User: The target is a HicB family protein from Eubacteriales, possibly a single domain: MKNNYTYPAKIKRTVEEIVLEFVDFPNVIAIANSEEGLIEIAQEALALSILDCMDQGKEPPSASVVEEGAVYVHVWLPYYKNMAKEVYVKKTVTIPQWLDILAKENNVNFSACLVKGIKEELGI

The starting antibody Fv is: VH: EVQLVESGGGLVQPGGSLRLSCAASGFTFRRSWMHWVRQAPGKGLEWVARILPKYGYTRYADSVKGRFTISADTSKNTAYLQMNSLRAEDTAVYYCAKGDYATALSGLDVWGQGTLVTVSS VL: DIQMTQSPSSLSASVGDRVTITCRASQDVSLFGKNALAWYQQKPGKAPKLLIYWGSNLQSGVPSRFSGSGSGTDFTLTISSLQPEDFATYYCQQTATVPWTFGQGTKVEIK

Predicted structure:
């Protein structure tokens, strides 16, 4: 199976939001408040649609050629496949002593907090 | 199974404040559009607000702009509606609902049971 | 804002009847060639349930006797053979632009 997929999409801007549709996945519609956020949402929506085809034993459609008004969205599929898998690794970190004491007194799960913090920083 | 459970409704005086919660389970919360929709007793449905939790994208109905704030805590899989400066016309059952991330504009596919807010002297 | 007007406000029908409910938008609700319109069923004391999205797409788990048609500003929900469990109020909703707006509802009573 291919790892890299690129599909044309069309964007329409309204007063309140930016909307994107994939030509080859007409049920896939993305909405965002900014162009940067729109592309990230569109990439994830596209990847999920490709994975759904594969789960059904189908080939994803061939990418259409759109001569005007298209934005081409690229995904590296392994990234999205691997996000659903949780393989844990050990990391050694340091935190301020006052925070360590409070966290231990309140039974904080350090691993869960670290995962949450990294996800927030990455916007995932 | 996908579930949405509202809480925090009750009786409040005009001008008061109330915070509603919507606890979500069975789906990827941060990648779903979360909505509040209300229904005054014996009346139709009124869309109130929405948020995309991952990005904090919000929109509000004109009737609640400046008074209500939708928010989300992805670590708790919970959406909130902070309601300030409440008026009698805000009396309604408040539903939490979700829309699909990848098929946006396809309506609200899962709804909670609703929580009643009564604004009365 | 887009106003949504349903007709009729209420109706009574017998089991087995074909029932139609109309919904008119004050402006075009199409986007990328799709109708951004949904239909909901609400039974007394319950939350609404999505029946139809994008004007004509049947939501998973909804009986095939329900169908949606129309485009642009004029839409129809059809129940091809009314069943006793279809007693409810039905709402249309546009999803084309914020604020999302609902029709006033149509109450269906079964004789």
């Amino acid at each position: 199976m291919k790892n890299n997929y690129t599909y044309p999409a069309k964007i329409k801007r309204t007063v309140e939001e930016i909307v994107l549709e994939f030509v080859d996945f007409p049920n896939v519609i993305a909405i965002a408040n900014s162009e940067e956020g729109l592309i990230e949402i569109a990439q994830e929506a596209l990847a999920l649609s490709i994975l759904d085809c594969m789960d059904q034993g189908k080939e994803p459609p061939s990418a259409s050629v759109v001569e005007e008004g298209a934005v081409y969205v690229h995904v590296w599929l392994p990234y999205y496949k691997n996000m659903a898998k949780e393989v844990y690794v050990k990391k050694t970190v340091t935190i301020p002593q006052w925070l360590d004491i409070l966290a231990k007194e309140n039974n904080v799960n350090f691993s869960a907090c670290l995962v949450k913090g990294i996800k927030e920083e990455l916007g995932i | 199974e996908v579930q949405l459970v509202e809480s925090g409704g009750g009786l409040v005086q005009p001008g008061g404040s109330l915070r509603l919660s919507c606890a979500a389970s069975g789906f990827t919360f941060r990648r779903s559009w979360m909505h509040w929709v209300r229904q005054a007793p014996g009346k139709g449905l009124e869309w109130v607000a929405r948020i995309l939790p991952k990005y904090g994208y919000t929109r509000y109905a004109d009737s609640v702009k400046g008074r209500f704030t939708i928010s989300a805590d992805t670590s708790k899989n919970t959406a909130y509606l902070q309601m300030n400066s409440l008026r009698a016309e805000d009396t309604a059952v408040y539903y939490c609902a979700k829309g699909d991330y990848a098929t946006a504009l396809s309506g609200l596919d899962v709804w909670g049971q609703g929580t009643l807010v009564t604004v009365s002297s | 804002d887009i106003q949504m007007t349903q007709s009729p406000s209420s109706l009574s029908a017998s089991v087995g009847d074909r029932v139609t409910i109309t919904c008119r938008a004050s402006q075009d609700v199409s986007l990328f060639g799709k109708n951004a319109l949904a239909w909901y069923q609400q039974k007394p004391g319950k939350a609404p349930k999505l029946l139809i999205y994008w004007g004509s797409n049947l939501q998973s788990g909804v009986p095939s006797r329900f169908s949606g048609s129309g485009s642009g500003t004029d839409f129809t929900l059809t129940i091809s053979s009314l069943q006793p469990e279809d007693f409810a109020t039905y709402y249309c909703q546009q999803t084309a632009t914020v604020p999302w707006t609902f029709g006033q509802g149509t109450k269906v009573e079964i004789k």

Where does it sit?

Expert: It covers a target helix bearing I41, E44 and L48 and neighbouring strands bearing V19, I29 and I31. All structures and outcomes here are computed, not measured. Numbering is sequential along each chain; binder residues carry VH or VL, and the rest are the target's. Each step is compared with the template, the best design so far.

User: What does VH Y101N + VL W54P do to binding?

Expert: It greatly weakens predicted binding. VH Y101 in CDR-H3 lay against I41 and hydrogen-bonded to E44, while VL W54 in CDR-L2 covered N27 and I29. With both rings gone, no reliable pose emerges, so new contacts cannot be read.

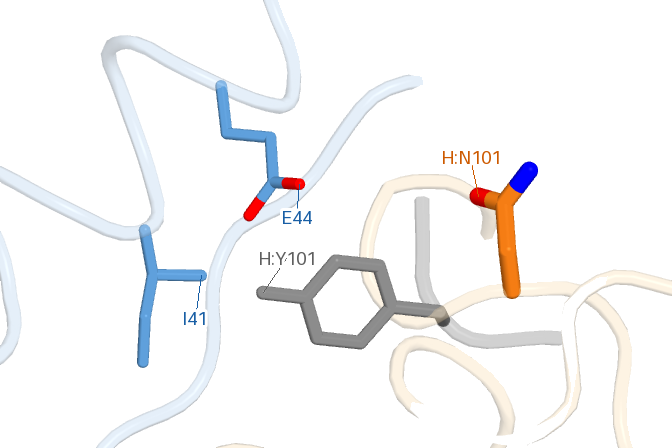
VH Y101N near I41 and E44, with the old side chain gray, the new orange and target residues blue. Each close-up shows one of several predicted models, with close polar atoms joined by dashes; the description keeps to bonds found in a majority of the models.

User: Does VH A104Y + VL W54T retain, exceed or fall short of the template's binding?

Expert: It is predicted to fall short. VH Y104 keeps I31 but loses alanine's packing and backbone hydrogen bond with I29, perhaps through crowding. VL T54 loses steady contact with the target.

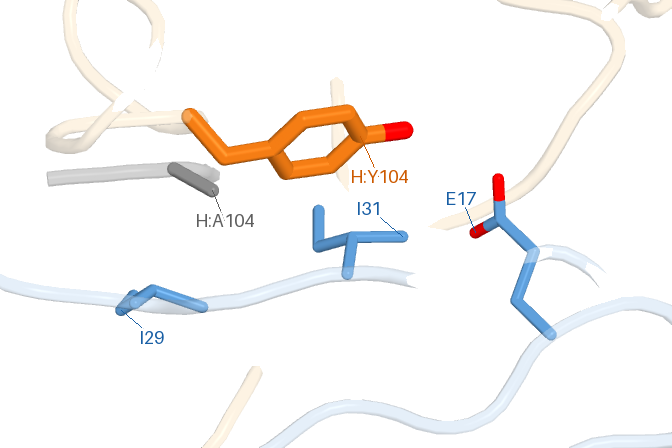
VH A104Y near E17, I29 and I31.

User: Would VH Y101F hurt how this binder sticks?

Expert: No, it is predicted to help. The ring gives up its hydrogen bond to E44 but adds A45 and L48 to its packing on I41 and E44, suggesting this spot favors a nonpolar group. VH Y55 switches its hydrogen bond from E40 to E44. This becomes the template.

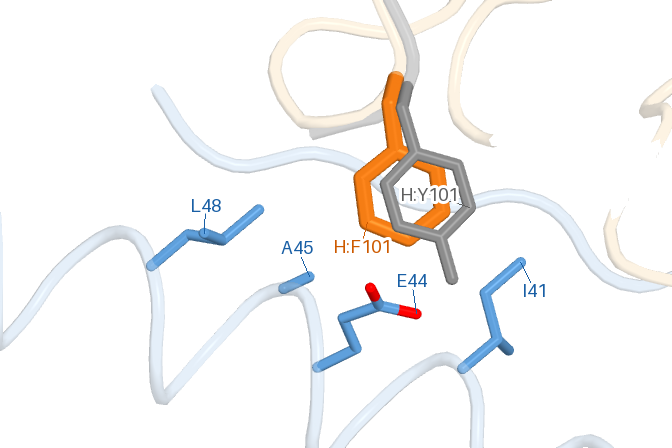
VH Y101F near I41, E44, A45 and L48.

User: If VH R31L + VH A102V were made, would it lose grip?

Expert: No, its modelled grip tightens, and both carry forward. VH L31 in CDR-H1 still touches E44, without arginine's salt bridge or L48 contact. VH V102 keeps the backbone bond to I29 and reaches L48. That nonpolar packing may help, but the mutations' contributions cannot be separated.

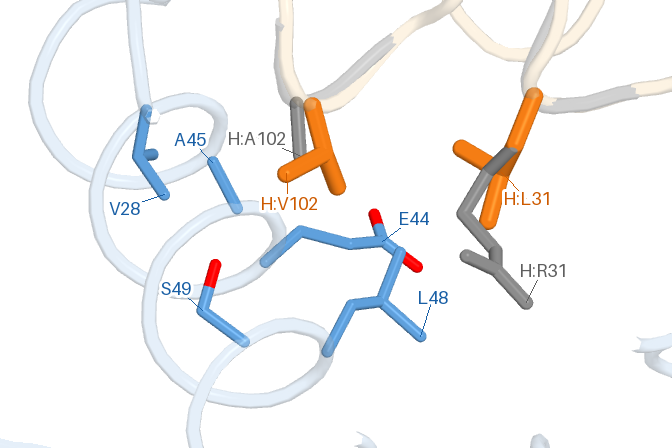
VH R31L + VH A102V near E44 and L48, with the old binder overlaid on the new pose.

User: Would VH W33M + VH Y55I outcompete the template?

Expert: No, it is expected to lose. VH M33 gives up tryptophan's contact with I31. In CDR-H2, VH I55 keeps I41 and gains A32 and G37, but leaves E40 and has no hydroxyl to bond with E44.

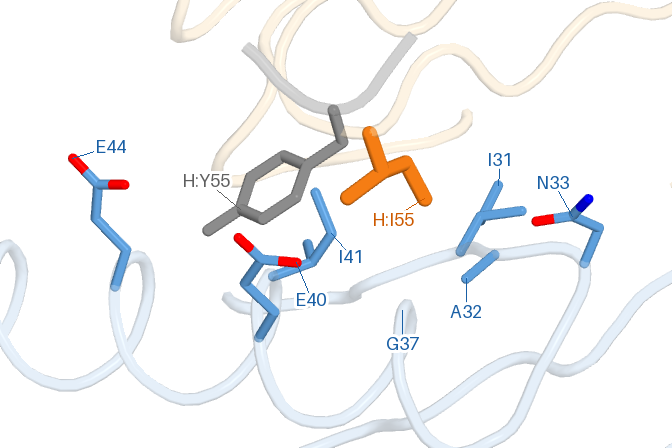
VH Y55I near G37, E40, I41 and E44.

User: Is VH L105F harmful or helpful?

Expert: Harmful, by prediction. Leucine touches both I29 and I31, the ring only I29. VL K34 also loses its salt bridge to E21, so the extra bulk may disturb neighbouring contacts.

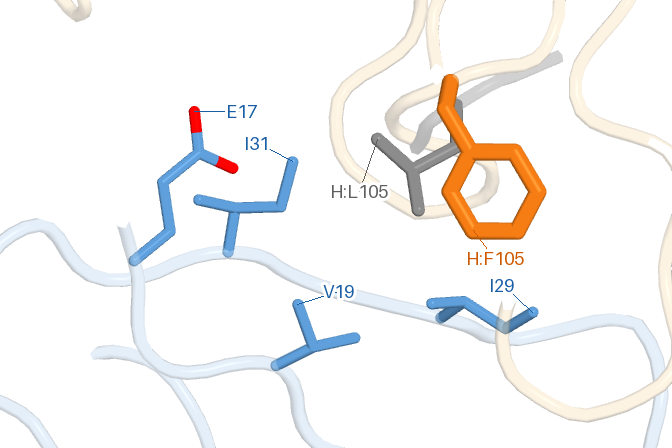
VH L105F near I29 and I31.

User: What does VH Y55K + VL W54V do to binding?

Expert: Predicted binding weakens sharply. VH K55 keeps I41 and forms a salt bridge with E40, but loses the E44 hydrogen bond. VL V54 only grazes N27 and leaves I29. The added charge pairing apparently cannot replace what two aromatic rings provided.

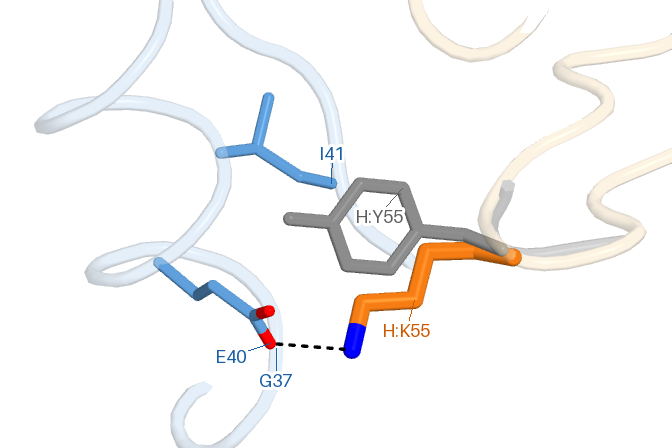
VH Y55K near E40 and I41, with the old binder overlaid on the new pose.

User: Does VH L105Y + VL F32K match the template's binding?

Expert: It falls far short in the prediction. VH Y105 keeps I29 and I31, adding V19 and a hydrogen bond to E17. But VL F32 in CDR-L1 lay across K10 to K12 and V19 to E21, and lysine retains only E21, plausibly the larger cost.

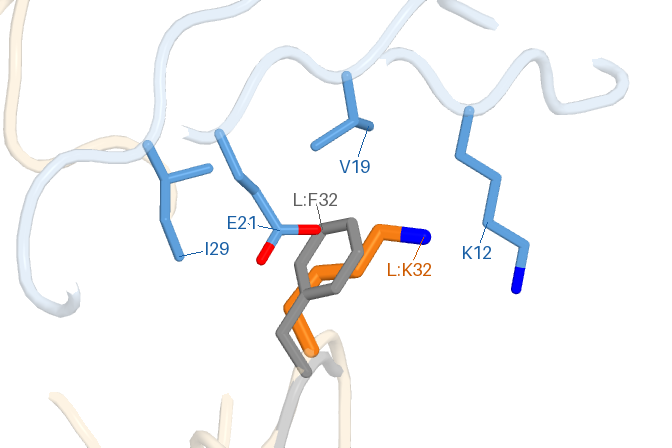
VL F32K near K12, V19 and E21, with the old binder overlaid on the new pose.

User: Would VH F27Y + VH F101M hurt binding?

Expert: Yes, it is predicted to hurt badly. VH F27 only brushed Y88, and tyrosine finds no lasting contact. VH M101 keeps E44 but loses I41, A45 and L48, suggesting a flexible chain covers this helix less well than a ring.

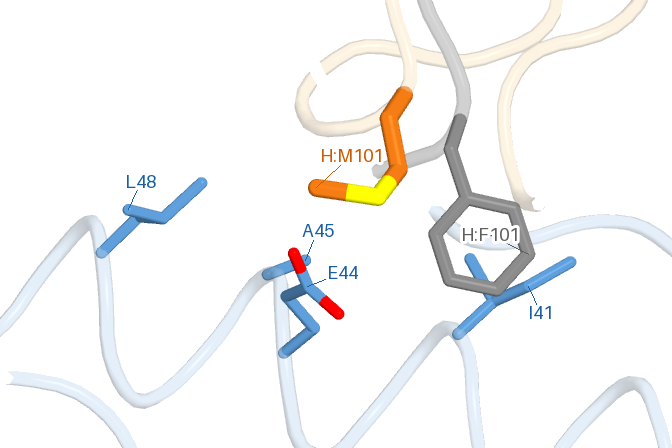
VH F101M near I41, E44, A45 and L48, with the old binder overlaid on the new pose.

User: Would VH Y57Q + VH R59N loosen its grip?

Expert: No, the computed grip tightens, making this the template. VH Q57 keeps tyrosine's packing on A32 and I41 and adds hydrogen bonds to the backbone of I31 and N33, a job amides suit. VH N59 bonds to N33 but surrenders arginine's salt bridge with E16, which framework residue VH K65 takes up.

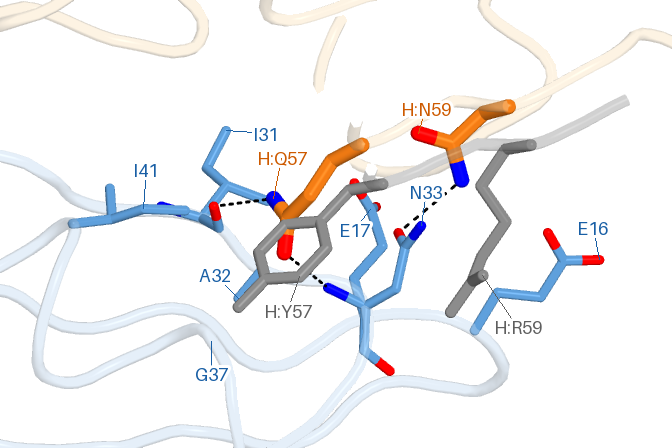
VH Y57Q + VH R59N near E16, I31, A32 and N33.

User: Would VH K54G + VH V102A outcompete the template?

Expert: No, it is predicted to lose. VH G54 drops lysine's salt bridge to E44, though VH R30 forms one instead. VH A102 keeps the backbone bond to I29 but no longer reaches V28 or L48.

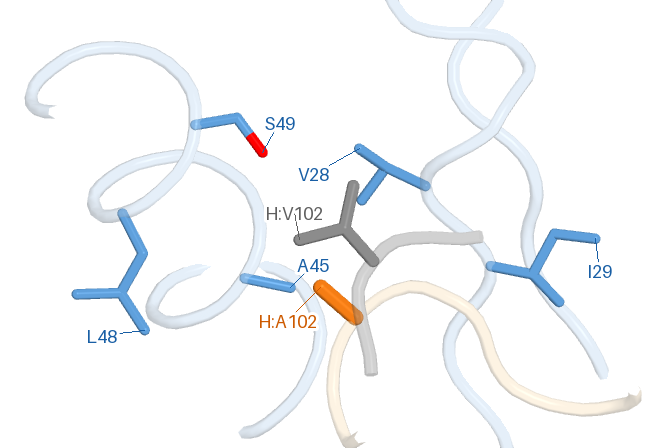
VH V102A near V28, I29 and L48.

User: Is VH T58R harmful or helpful?

Expert: Neither, in the prediction, so the template stays. Both residues bond to N33 through their backbone, which probably explains why the side chain matters little.

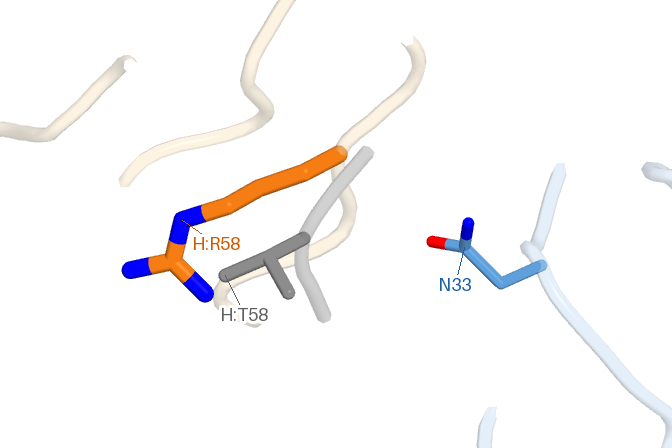
VH T58R near N33.

User: What does VH V102W + VH L105Y do to binding?

Expert: It severely weakens modelled binding. VH W102 keeps valine's contacts and adds A45, but neighbouring VH F101 loses L48, and VH Y105 misses I31. Two larger side chains may overfill this surface.

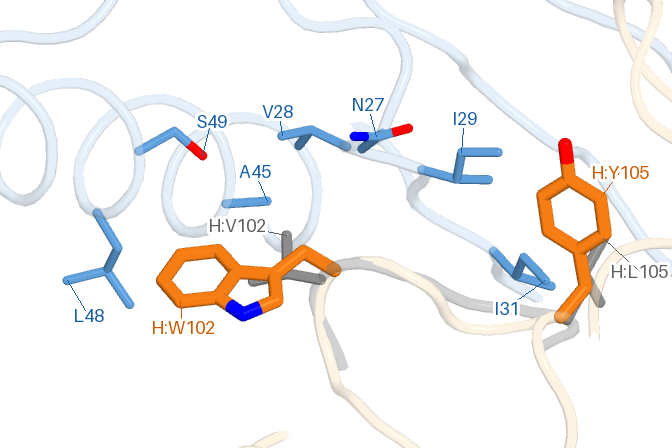
VH V102W + VH L105Y near I29, I31, A45 and L48.

User: Does VH Y55K + VH V102M exceed, retain or fall short of the template's binding?

Expert: It is expected to fall far short. VH K55 pairs with E36, abandoning E40, I41 and E44. VH M102 trades V28 for A45, and VH K54 loses its E44 salt bridge. Either mutation could be responsible.

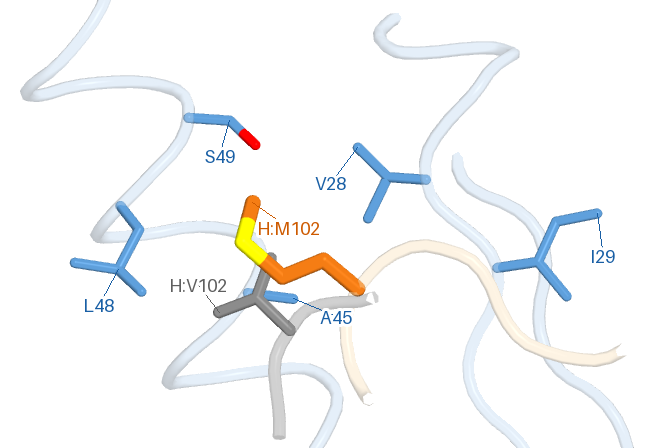
VH V102M near V28, A45 and L48.

User: Would VH K54H + VH F101R hurt how it sticks?

Expert: Yes, it is predicted to hurt. VH H54 loses hold of E44. VH R101 forms a salt bridge there but leaves I41 and A45, and the pose shifts. Charge seems a poor substitute for the ring's nonpolar packing.

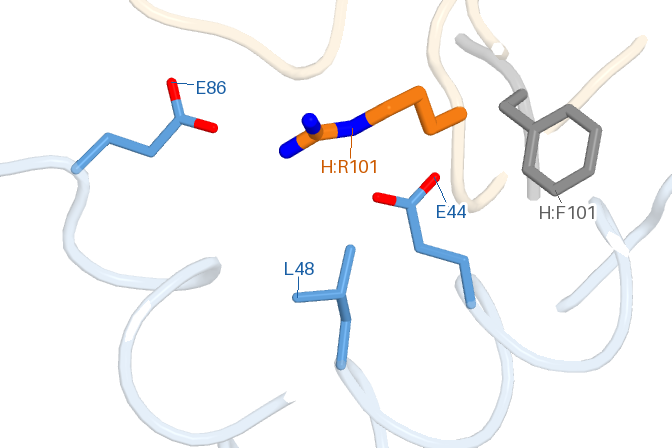
VH F101R near E44 and L48, with the old binder overlaid on the new pose.

User: If VH L31F were made, would it lose grip?

Expert: Yes, its modelled grip loosens. The ring keeps E44 and gains L48, while VH Q57 loses I41. These contacts do not clearly explain the decline.

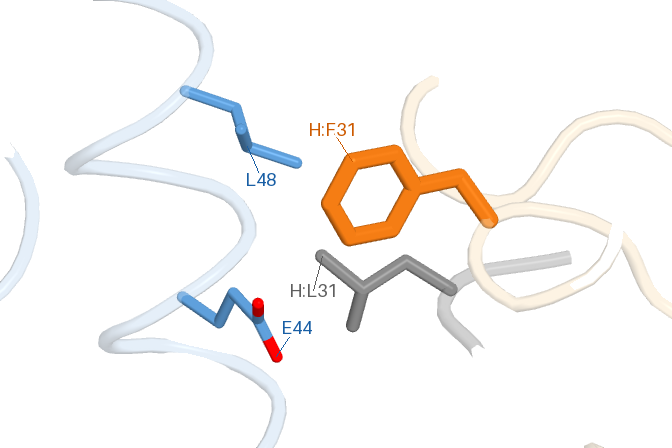
VH L31F near E44 and L48.

User: Would VH Q57Y outcompete the template?

Expert: No, it is expected to lose. Tyrosine bonds to E17 and lies against I31, A32 and N33, but glutamine's two backbone bonds vanish, as do those from VH T58 and VH N59 to N33. This single reversal suggests glutamine itself helps, at least alongside VH N59.

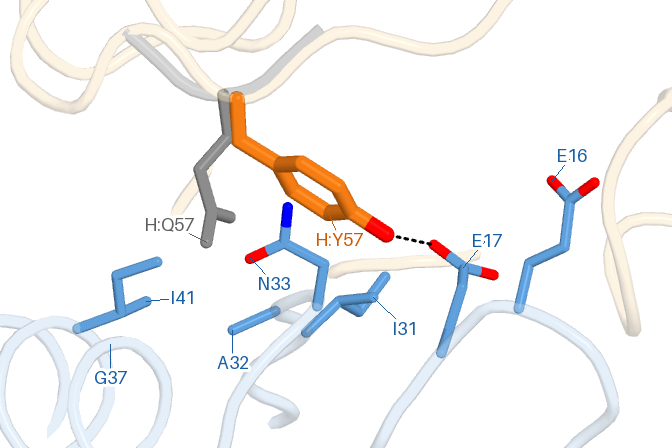
VH Q57Y near E17, I31, A32 and N33.

User: Which design is best overall?

Expert: The one carrying VH R31L + VH Y57Q + VH R59N + VH Y101F + VH A102V, with a confidently modelled interface and predicted binding far better than the start: VH: EVQLVESGGGLVQPGGSLRLSCAASGFTFRLSWMHWVRQAPGKGLEWVARILPKYGQTNYADSVKGRFTISADTSKNTAYLQMNSLRAEDTAVYYCAKGDFVTALSGLDVWGQGTLVTVSS VL: DIQMTQSPSSLSASVGDRVTITCRASQDVSLFGKNALAWYQQKPGKAPKLLIYWGSNLQSGVPSRFSGSGSGTDFTLTISSLQPEDFATYYCQQTATVPWTFGQGTKVEIK

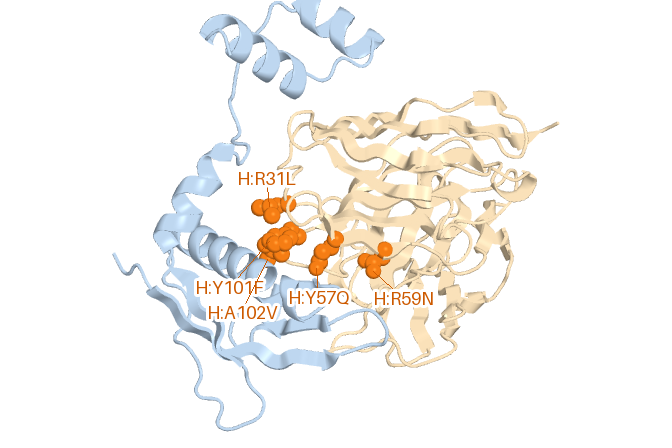
The final complex, with the target pale blue, the binder pale orange and changed side chains as orange spheres.

User: What does this target want from a binder?

Expert: The predictions favor closely fitted nonpolar side chains in CDR-H3: phenylalanine at VH 101 against I41, A45 and L48, valine at VH 102 against V28 and L48, and alanine at VH 104 and leucine at VH 105 over I29 and I31. In CDR-H2 they favor glutamine at VH 57 bonding to the backbone of I31 and N33, with VH N59 nearby and VH K54 and VH Y55 engaging E44. Leucine suits VH 31 better than phenylalanine.

VL F32, VL W54 and VH W33 look worth keeping for their aromatic cover of the strands, though they, like several positions above, change only in paired mutations. The predictions discourage extra bulk at VH 102, 104 and 105, and trading well-packed rings for charged side chains, even when a salt bridge results.